User: How does this 93-residue minibinder sit on its target, an ATPase or possibly one domain of it?

Target: MTKTIVAAPVRRSVTVKVEPARAFQAFVGNIGRWWPKSHAIGGKPLAEAVLEPRVGGRWYEVSEDGSTCDWGKVLAYEPPGRLVLAWQIDADWKFDPDLITEVEVKFIPDGAGTRVELEHRNIERFGAKAAAMAEMIGSDAGGWLMILALYAQDADAA

Starting design: SREELVRRVVREMNRLIEDLAAAGVDKEEVVDAMGPPSPPATDRFVEAVYEAAGGDMSAEAVRELRRRYIELINRIDGEVFERVKARLKELAR

Folding the sequences together gives this model.
């Protein structure tokens, strides 16, 4: 088989009431506060999500028992307008250091607030489960739209 | 309060369980399949319910089950989850 299948990226957006610098800081600095508890990738109760604010920084979770599960790393860190993360969790919810899918988050001025645009690409790299993964990460009930809604609530409450 | 949250989630989750029971799925199997909030646990729950239904669920029904379950379990932590599951076990007997 020599055919290359490129899956469509998943794109979601939300608007927040704060300026781009604050929206960026809320995304990166407060992720441990707004990340959904139902999304503990390691399968143990989530204590917090962590995002280290620099290129090469880790993106991971800490369980209530103190153990950690890596999700990926920071590929681009350009406050106040742009963040790119590697999501390295496969379709079986296992960390794979050789898997790179990219999550780009842009923070675009929108009046006094910010339009936050998220694009998750390289979906074909999930392999045979790529279509199921795209449906799940694009889902209103558990995908990026739900996650961004929680972020926006947190950012706007500040 | 956390107590009010537990009561609310128990009520709503029990409603889901009763809907599944009306469709012929054993309530104790549904409760037993619940795990702490996480994507892997959600996948196992949906698969277990699908199997308990004898594989007789459309793709749309499976997606709806996942949606309803996630919305119920989404903001609870491990302590609230354990209290919810314990109460649901009592109700399923």
């Amino acid at each position: 088989m020599t055919k290359t299948i490129v899956a469509a990226p998943v794109r979601r957006s939300v608007t927040v009431k704060v300026e781009p610098a604050r929206a960026f800081q809320a995304f990166v600095g407060n992720i441990g506060r707004w990340w959904p508890k139902s999304h503990a990738i390691g399968g143990k109760p989530l204590a917090e999500a962590v995002l280290e604010p620099r290129v090469g920084g880790r993106w991971y979770e800490v369980s209530e028992d103190g153990s950690t599960c890596d999700w990926g790393k920071v590929l681009a860190y350009e406050p106040p307008g742009r963040l790119v993360l590697a999501w390295q969790i496969d379709a079986d919810w296992k960390f794979d250091p050789d898997l790179i899918t990219e999550v780009e988050v842009k923070f675009i001025p929108d009046g006094a607030g910010t339009r936050v645009e998220l694009e998750h690409r390289n979906i074909e790299r999930f392999g045979a489960k790529a279509a199921a993964m795209a449906e799940m990460i694009g889902s209103d009930a558990g995908g990026w739209l739900m996650i961004l809604a929680l972020y926006a609530q947190d950012a706007d409450a500040a | 309060s956390r107590e009010e949250l537990v009561r609310r989630v128990v009520r709503e989750m029990n409603r889901l369980i009763e809907d599944l029971a009306a469709a012929g799925v054993d309530k104790e199997e549904v409760v037993d399949a619940m795990g702490p909030p996480s994507p892997p646990a959600t996948d196992r729950f949906v698969e277990a319910v699908y199997e308990a239904a004898g594989g007789d669920m459309s793709a749309e029904a499976v997606r709806e089950l996942r949606r309803r379950y996630i919305e119920l379990i989404n903001r609870i932590d491990g302590e609230v989850f354990e209290r919810v599951k314990a109460r649901l076990k009592e109700l399923a007997r």

Advisor: Binder Pro36, Ser38, Pro39 and Pro40, leading from a loop into helix 3, lie against the target loop spanning His39 to Pro45. Binder Pro39 and Pro40 also touch target Trp93, to which binder Asp43 hydrogen-bonds. Along binder helix 4, Arg63 forms a salt bridge with target Glu135, while Arg67, Ile70, Asn74 and Arg75 meet target Ala141, Gly142, Met146 and Leu150, respectively.

All structures and binding effects here are predicted rather than measured. Each step mutates the reference, meaning the best design so far, and is compared with it.

User: Does p.Pro40Ile/p.Arg75Ser sacrifice binding strength?

Advisor: Yes, predicted strength falls. In the reference, binder Pro40 rests against target Ile41 and Trp93, while binder Arg75 touches target Leu150 and hydrogen-bonds to target Gln153. Losing proline's rigidity or arginine's reach could matter, but the variant has no reliable pose, and the two effects cannot be separated.

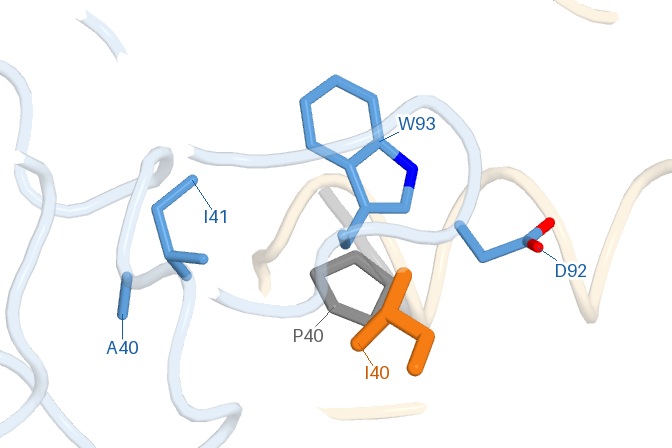
The p.Pro40Ile site, with the old side chain gray, the new one orange, and target Ala40, Ile41, Asp92 and Trp93 blue. Only one of the repeated predictions is pictured each time, with dashes for its possible hydrogen bonds; a bond that most other predictions lack is treated as absent in the text.

User: Does p.Arg67Ala/p.Ile70Val undermine what the reference does well?

Advisor: Yes, it severely undermines predicted binding. These helix 4 residues cover target Ala141 and Gly142. Such small loop residues offer little to grip, so shorter binder side chains may fail to reach them, though the variant cannot be placed with confidence.

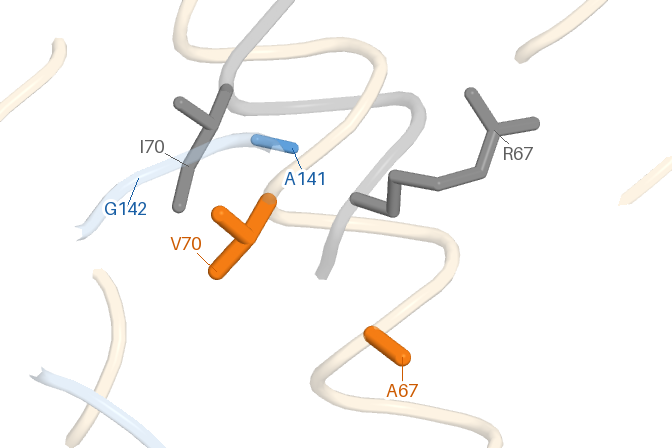
The p.Arg67Ala/p.Ile70Val mutations beside target Ala141 and Gly142.

User: Suppose p.Arg63Tyr/p.Ile76Val were introduced. What would happen to binding?

Advisor: It would probably weaken greatly. Neutral tyrosine cannot keep binder Arg63's salt bridge to target Glu135, and valine shortens a binder loop residue that only grazes target Lys37. Either may contribute, and no dependable pose emerges to clarify it.

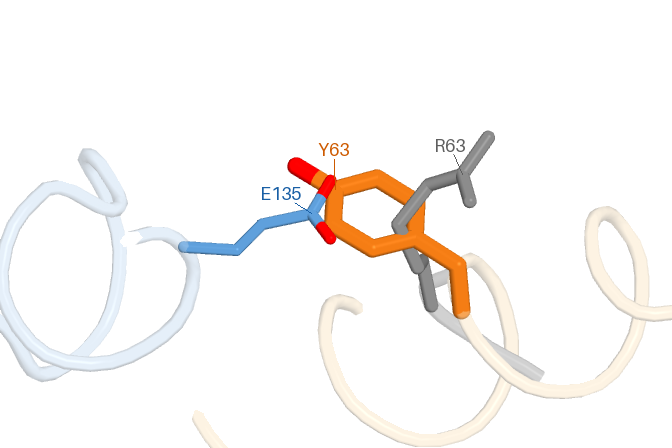
The p.Arg63Tyr mutation beside target Glu135.

User: Is p.Asn74His affinity-enhancing, affinity-reducing or neutral?

Advisor: Affinity-reducing, by prediction, so the starting design remains the reference. Binder Asn74 lies against target Met146. A bulkier ring may fit this spot less well than the small amide, although its actual contacts are uncertain.

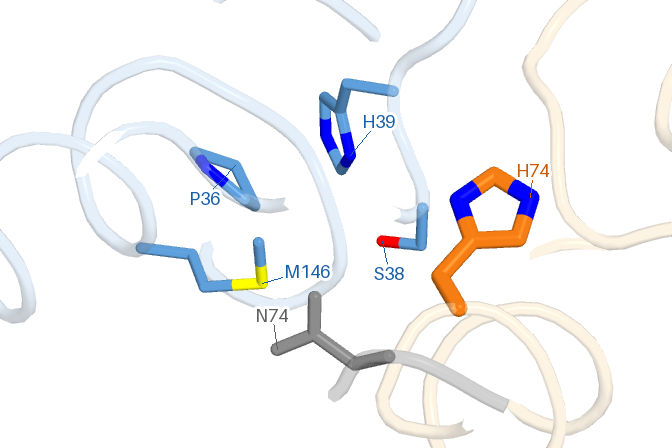
The p.Asn74His mutation among target Pro36, Ser38, His39 and Met146.

User: Does the p.Ile76Met variant lose affinity?

Advisor: No, it gains predicted affinity and becomes the reference. Methionine, like isoleucine, only brushes target Lys37, and the differences appear elsewhere. Binder Arg66, Ile70 and Asn74 gain contacts with target Ala141, Met146 and Pro36, respectively, while binder Pro40 loses target Ile41. A flexible, unbranched side chain just past helix 4 may let that helix settle better.

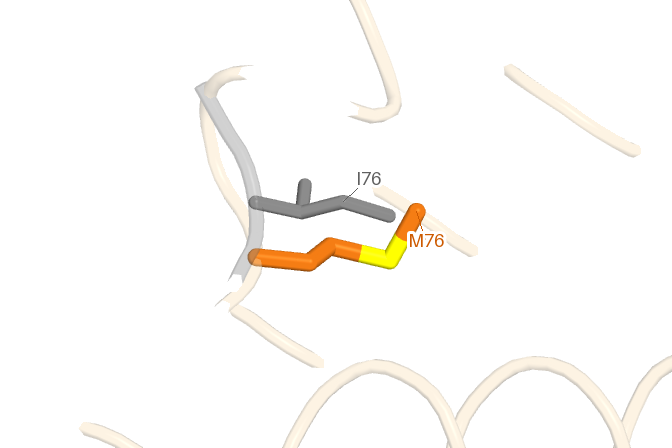
The p.Ile76Met site, with no target residue near enough to draw.

User: What is the expected outcome of p.Ala33Ser?

Advisor: Probably much diminished binding. Binder Ala33, in helix 2, has no lasting target contact, and the variant's placement is unresolved, so contacts do not explain this. Serine is more polar and less helix-friendly, which might disturb the binder's own fold.

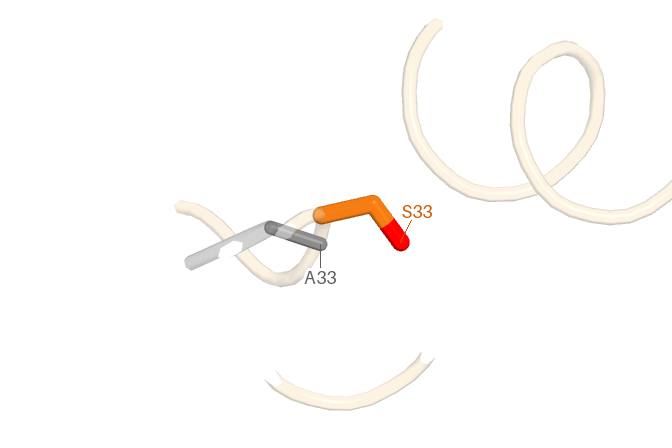
The p.Ala33Ser site, with no target residue within drawing range.

User: Does p.Ser38Asn/p.Asn74Glu sacrifice binding strength?

Advisor: Yes, a great deal of predicted strength is sacrificed. Binder Ser38 nestles against target Ala40 and Gly43. Binder Asn74 touches target Pro36 and hydrogen-bonds to the backbone of target Lys37 and Ser38. No convincing pose remains. Asparagine may crowd the first site, and glutamate lacks the amide's hydrogen-bond donor at the second, but this step isolates neither.

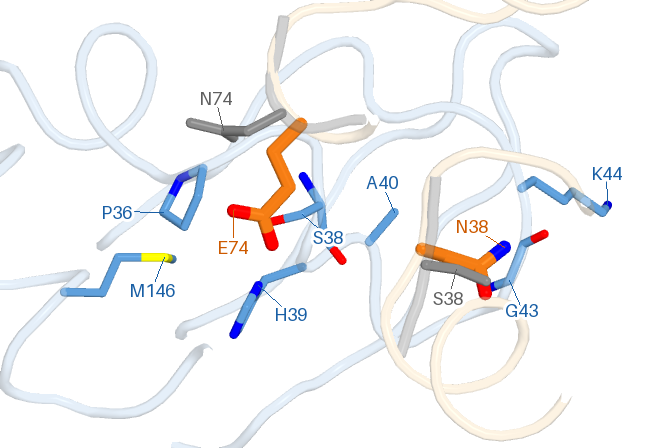
The p.Ser38Asn/p.Asn74Glu variant laid onto the earlier pose, near target Pro36, Ser38, Ala40, Gly43 and Met146.

User: Does p.Ala52Leu/p.Ile73Leu undermine what the reference does well?

Advisor: No, it is predicted to build on it, and both mutations join the reference. Binder position 52, in helix 3, makes no steady target contact before or after, and position 73, in helix 4, keeps touching target Ser38. The backbone of that target serine gains a hydrogen bond with the backbone of binder Ser38 and loses one with binder Asn74. Leucine suits helices and may adjust the binder's internal packing, though neither mutation can be credited alone.

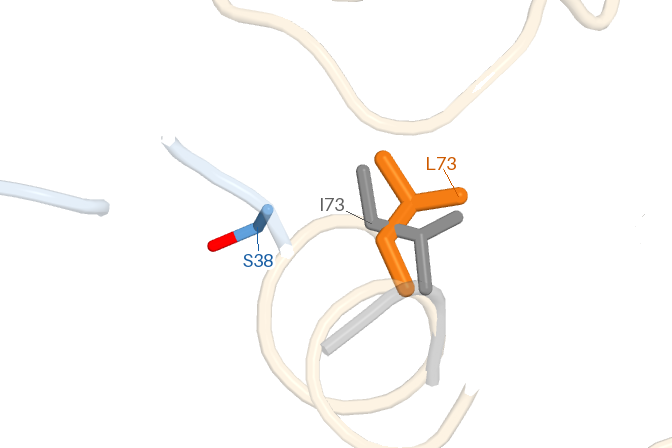
The p.Ile73Leu mutation beside target Ser38.

User: Suppose p.Pro36Ala were introduced. What would happen?

Advisor: Little change in binding is expected, and the reference keeps proline. Either residue in this binder loop merely skims target Gly43, although binder Ser38 loses its contact with that glycine. The proline ring seems to contribute little here.

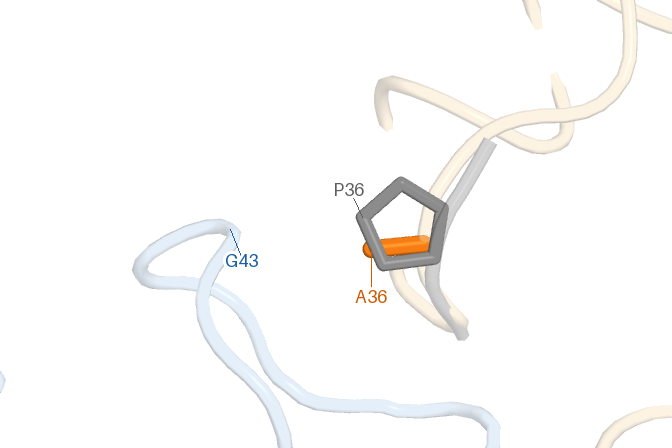
The p.Pro36Ala mutation beside target Gly43.

User: How would you classify the effect of p.Arg66Ile on affinity?

Advisor: Strongly affinity-reducing, as modelled. Binder Arg66 extends from helix 4 to target Ala141. Short, branched isoleucine may lack the reach and polar tip that suit this target loop, but there is no trustworthy pose to confirm that.

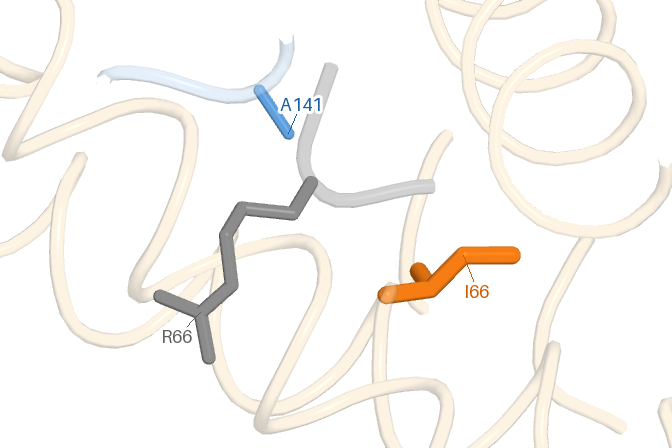
The p.Arg66Ile variant laid onto the earlier pose, beside target Ala141.

User: Does the p.Arg63Glu/p.Met76Ile variant lose affinity?

Advisor: Yes, much predicted affinity is lost. In the current reference, binder Arg63 pairs with target Asp140, so glutamate could turn attraction into repulsion. However, the step also undoes the binder's methionine near target Lys37, and with the pose uncertain, charge alone cannot be blamed.

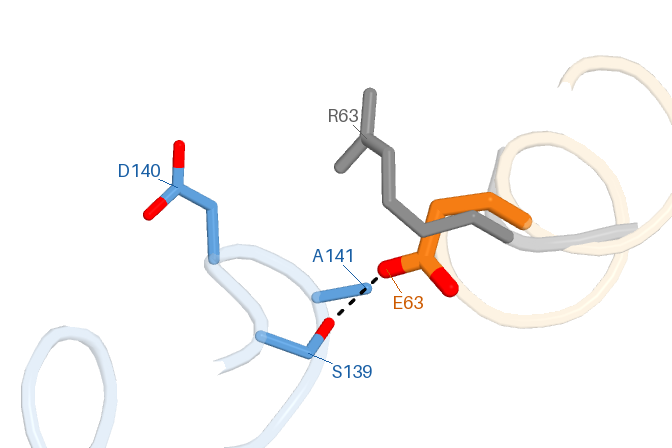
The p.Arg63Glu mutation near target Ser139, Asp140 and Ala141.

User: What is the expected outcome of p.Met76Ile alone?

Advisor: Probably sharply diminished binding. Isoleucine still grazes target Lys37, but binder Leu73 loses target Ser38, and binder Asn74 now bonds to the backbone of target Lys37 through its own backbone instead of its side chain. This suggests that Met76 helps position its neighbours, and the reversal could account for much of the previous step's loss.

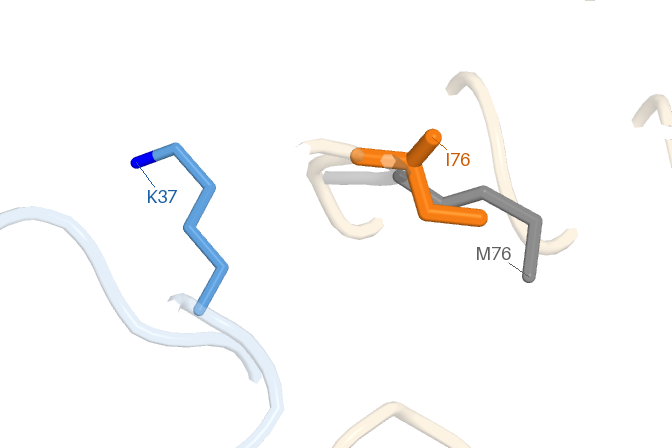
The p.Met76Ile mutation beside target Lys37.

User: Does p.Leu73Tyr sacrifice binding strength?

Advisor: Yes, computed strength drops steeply. Tyrosine still touches target Ser38, and binder Asn74 even gains hydrogen bonds to that serine's backbone and side chain. The contacts therefore do not explain the loss. Perhaps the large ring is hard to accommodate where leucine fits.

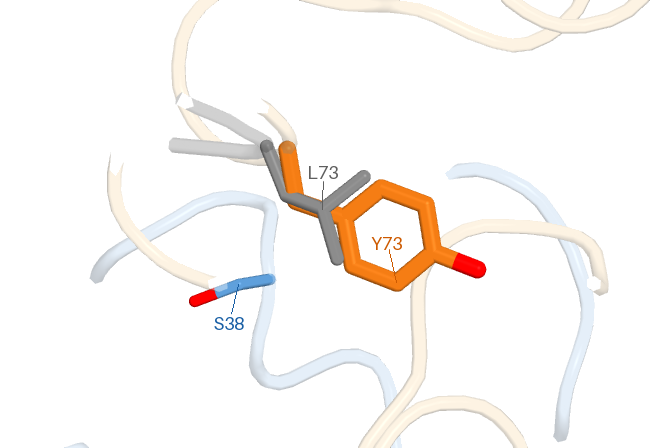
The p.Leu73Tyr mutation beside target Ser38.

User: Does p.Pro39Ser/p.Asn74Arg undermine what the reference does well?

Advisor: Yes, it is predicted to undermine it badly. Binder Pro39 lies against target His39, Ala40, Ile41 and Trp93, while binder Asn74 touches target Pro36 and bonds to the backbone of target Lys37. Serine offers less nonpolar surface, and arginine may be too long to keep that bond. Either could be why the variant finds no clear placement.

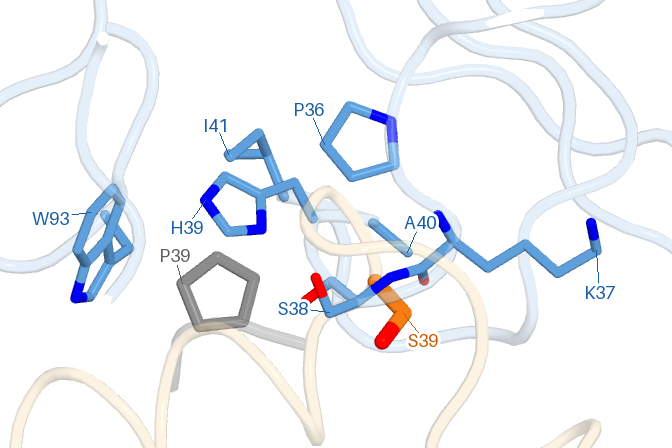
The p.Pro39Ser site, with the variant laid onto the earlier pose, near target His39, Ala40, Ile41 and Trp93.

User: Suppose p.Asp19Glu/p.Asn74Met were introduced. What would happen to binding?

Advisor: It would be expected to weaken greatly. Binder position 19, in helix 1, has no steady target contact either way. Binder Met74 lies against target Met146 and Leu150, giving up asparagine's contact with target Pro36 and its bond to the Lys37 backbone. Binder Ser38 also loses target Gly43. Nonpolar packing seems a poor substitute for that polar anchor, though an effect from position 19 cannot be excluded.

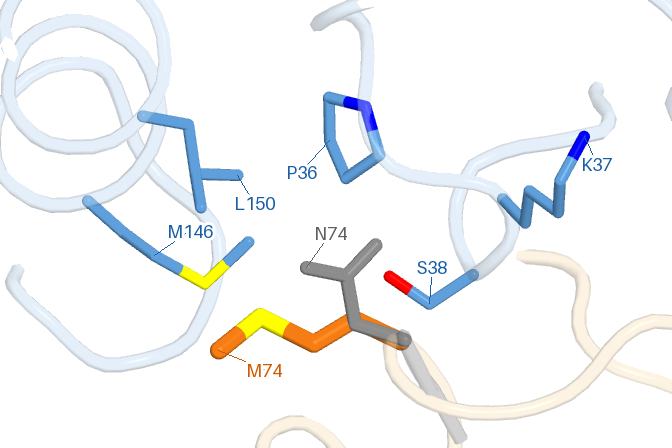
The p.Asn74Met mutation among target Pro36, Lys37, Ser38, Met146 and Leu150.

User: Is p.Pro39Met affinity-enhancing, affinity-reducing or neutral?

Advisor: Affinity-enhancing in the predictions, so it becomes the reference. Binder Met39 keeps the packing against target His39, Ile41 and Trp93, and forms backbone-to-backbone hydrogen bonds with target Ser38 and Ala40. Unlike proline, methionine has a backbone NH to donate, which plausibly helps it pair with this loop while still covering the nonpolar patch.

Binder Ser38 gives up its backbone bond to target Ser38. Meanwhile, binder Pro36 and Pro40 regain target Pro45 and Ile41, respectively, and binder Arg66 bonds to the backbone of target Ala141.

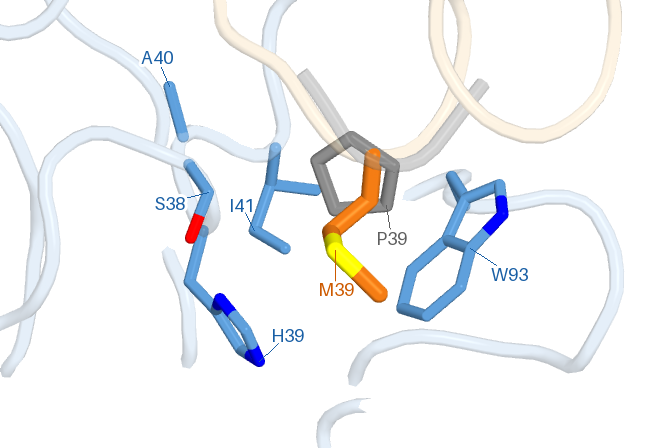
The p.Pro39Met mutation among target Ser38, His39, Ala40, Ile41 and Trp93.

User: Does p.Ser38Asn on its own lose affinity?

Advisor: Yes, the predicted loss is large. Binder Ser38 fits against target Ala40 and Gly43, whereas asparagine holds no stable contact and the binder shifts. Binder Pro36 leaves target Pro45, binder Met39 loses its bond to target Ser38, and binder Arg63 loses its salt bridge to target Asp140. The site appears too tight for the larger side chain.

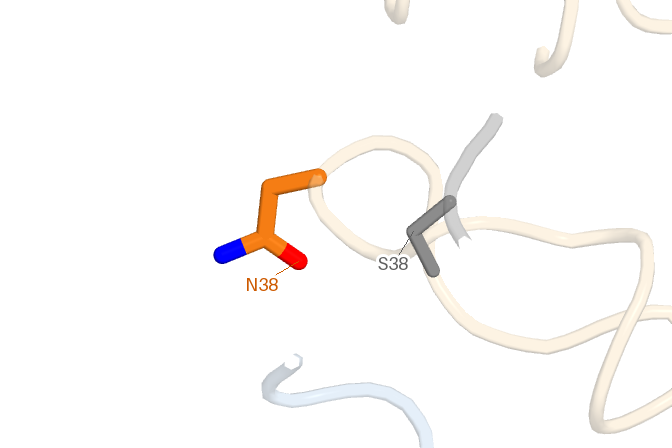
The p.Ser38Asn site, with the old binder laid onto the new pose and no target residue close enough to draw.

User: What is the expected outcome of p.Pro40Met?

Advisor: Probably unchanged binding, so the reference stands. Binder Met40 keeps target Trp93 but loses target Ile41. Binder Met39 gains target Met136 while losing its bond to target Ser38, and binder Ser38 loses target Gly43. These changes seem roughly to cancel.

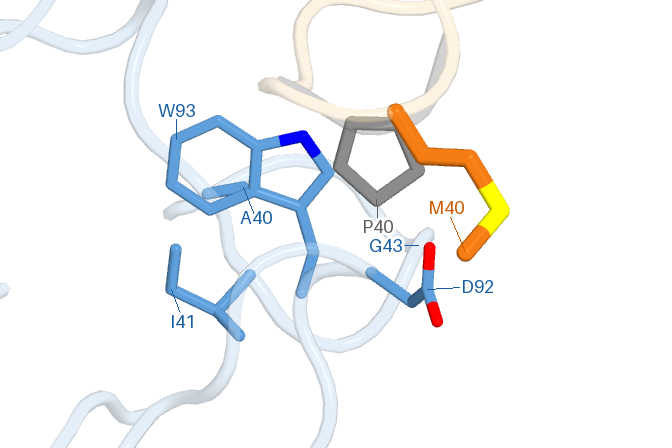
The p.Pro40Met mutation near target Ala40, Ile41, Gly43, Asp92 and Trp93.

User: Which design is best overall?

Advisor: The one carrying p.Pro39Met/p.Ala52Leu/p.Ile73Leu/p.Ile76Met. It is predicted to bind far better than the start, with a confidently modelled interface.

Final design: SREELVRRVVREMNRLIEDLAAAGVDKEEVVDAMGPPSMPATDRFVEAVYELAGGDMSAEAVRELRRRYIELLNRMDGEVFERVKARLKELAR

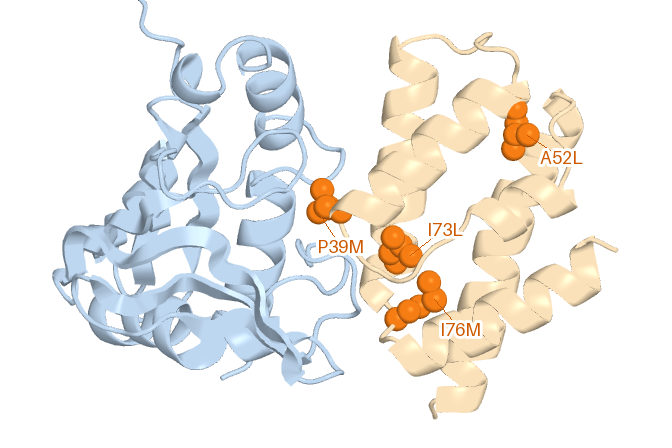
The whole final complex, with the target pale blue, the binder pale orange and the side chains that differ from the start as orange spheres.

User: What does this target want from a binder?

Advisor: The predictions favor a close fit to the target loop from Pro36 to Pro45, together with cover for target Trp93. On the binder, that means a small serine at 38 and a nonpolar residue with a free backbone NH, such as methionine, at 39. Binder Pro40 and Asp43 also engage target Trp93. Alanine at binder position 36 and methionine at 40 are tolerated without benefit.

Along binder helix 4, they favor long, positive side chains at 63, 66 and 67 facing target Asp140 and Ala141, isoleucine at 70 against target Met146, and leucine at 73 against target Ser38. They also favor asparagine at 74 for bonding to the target backbone, with methionine nearby at 76. Support for binder positions 63, 67 and 70, and for the gain from the leucines at 52 and 73, comes only from paired mutations.

The predictions argue against enlarging binder Ser38, replacing Asn74, or removing the arginines of helix 4, and against tyrosine at 73, isoleucine at 76 and serine at 33. Those last two positions deserve care even though they have little or no contact with the target.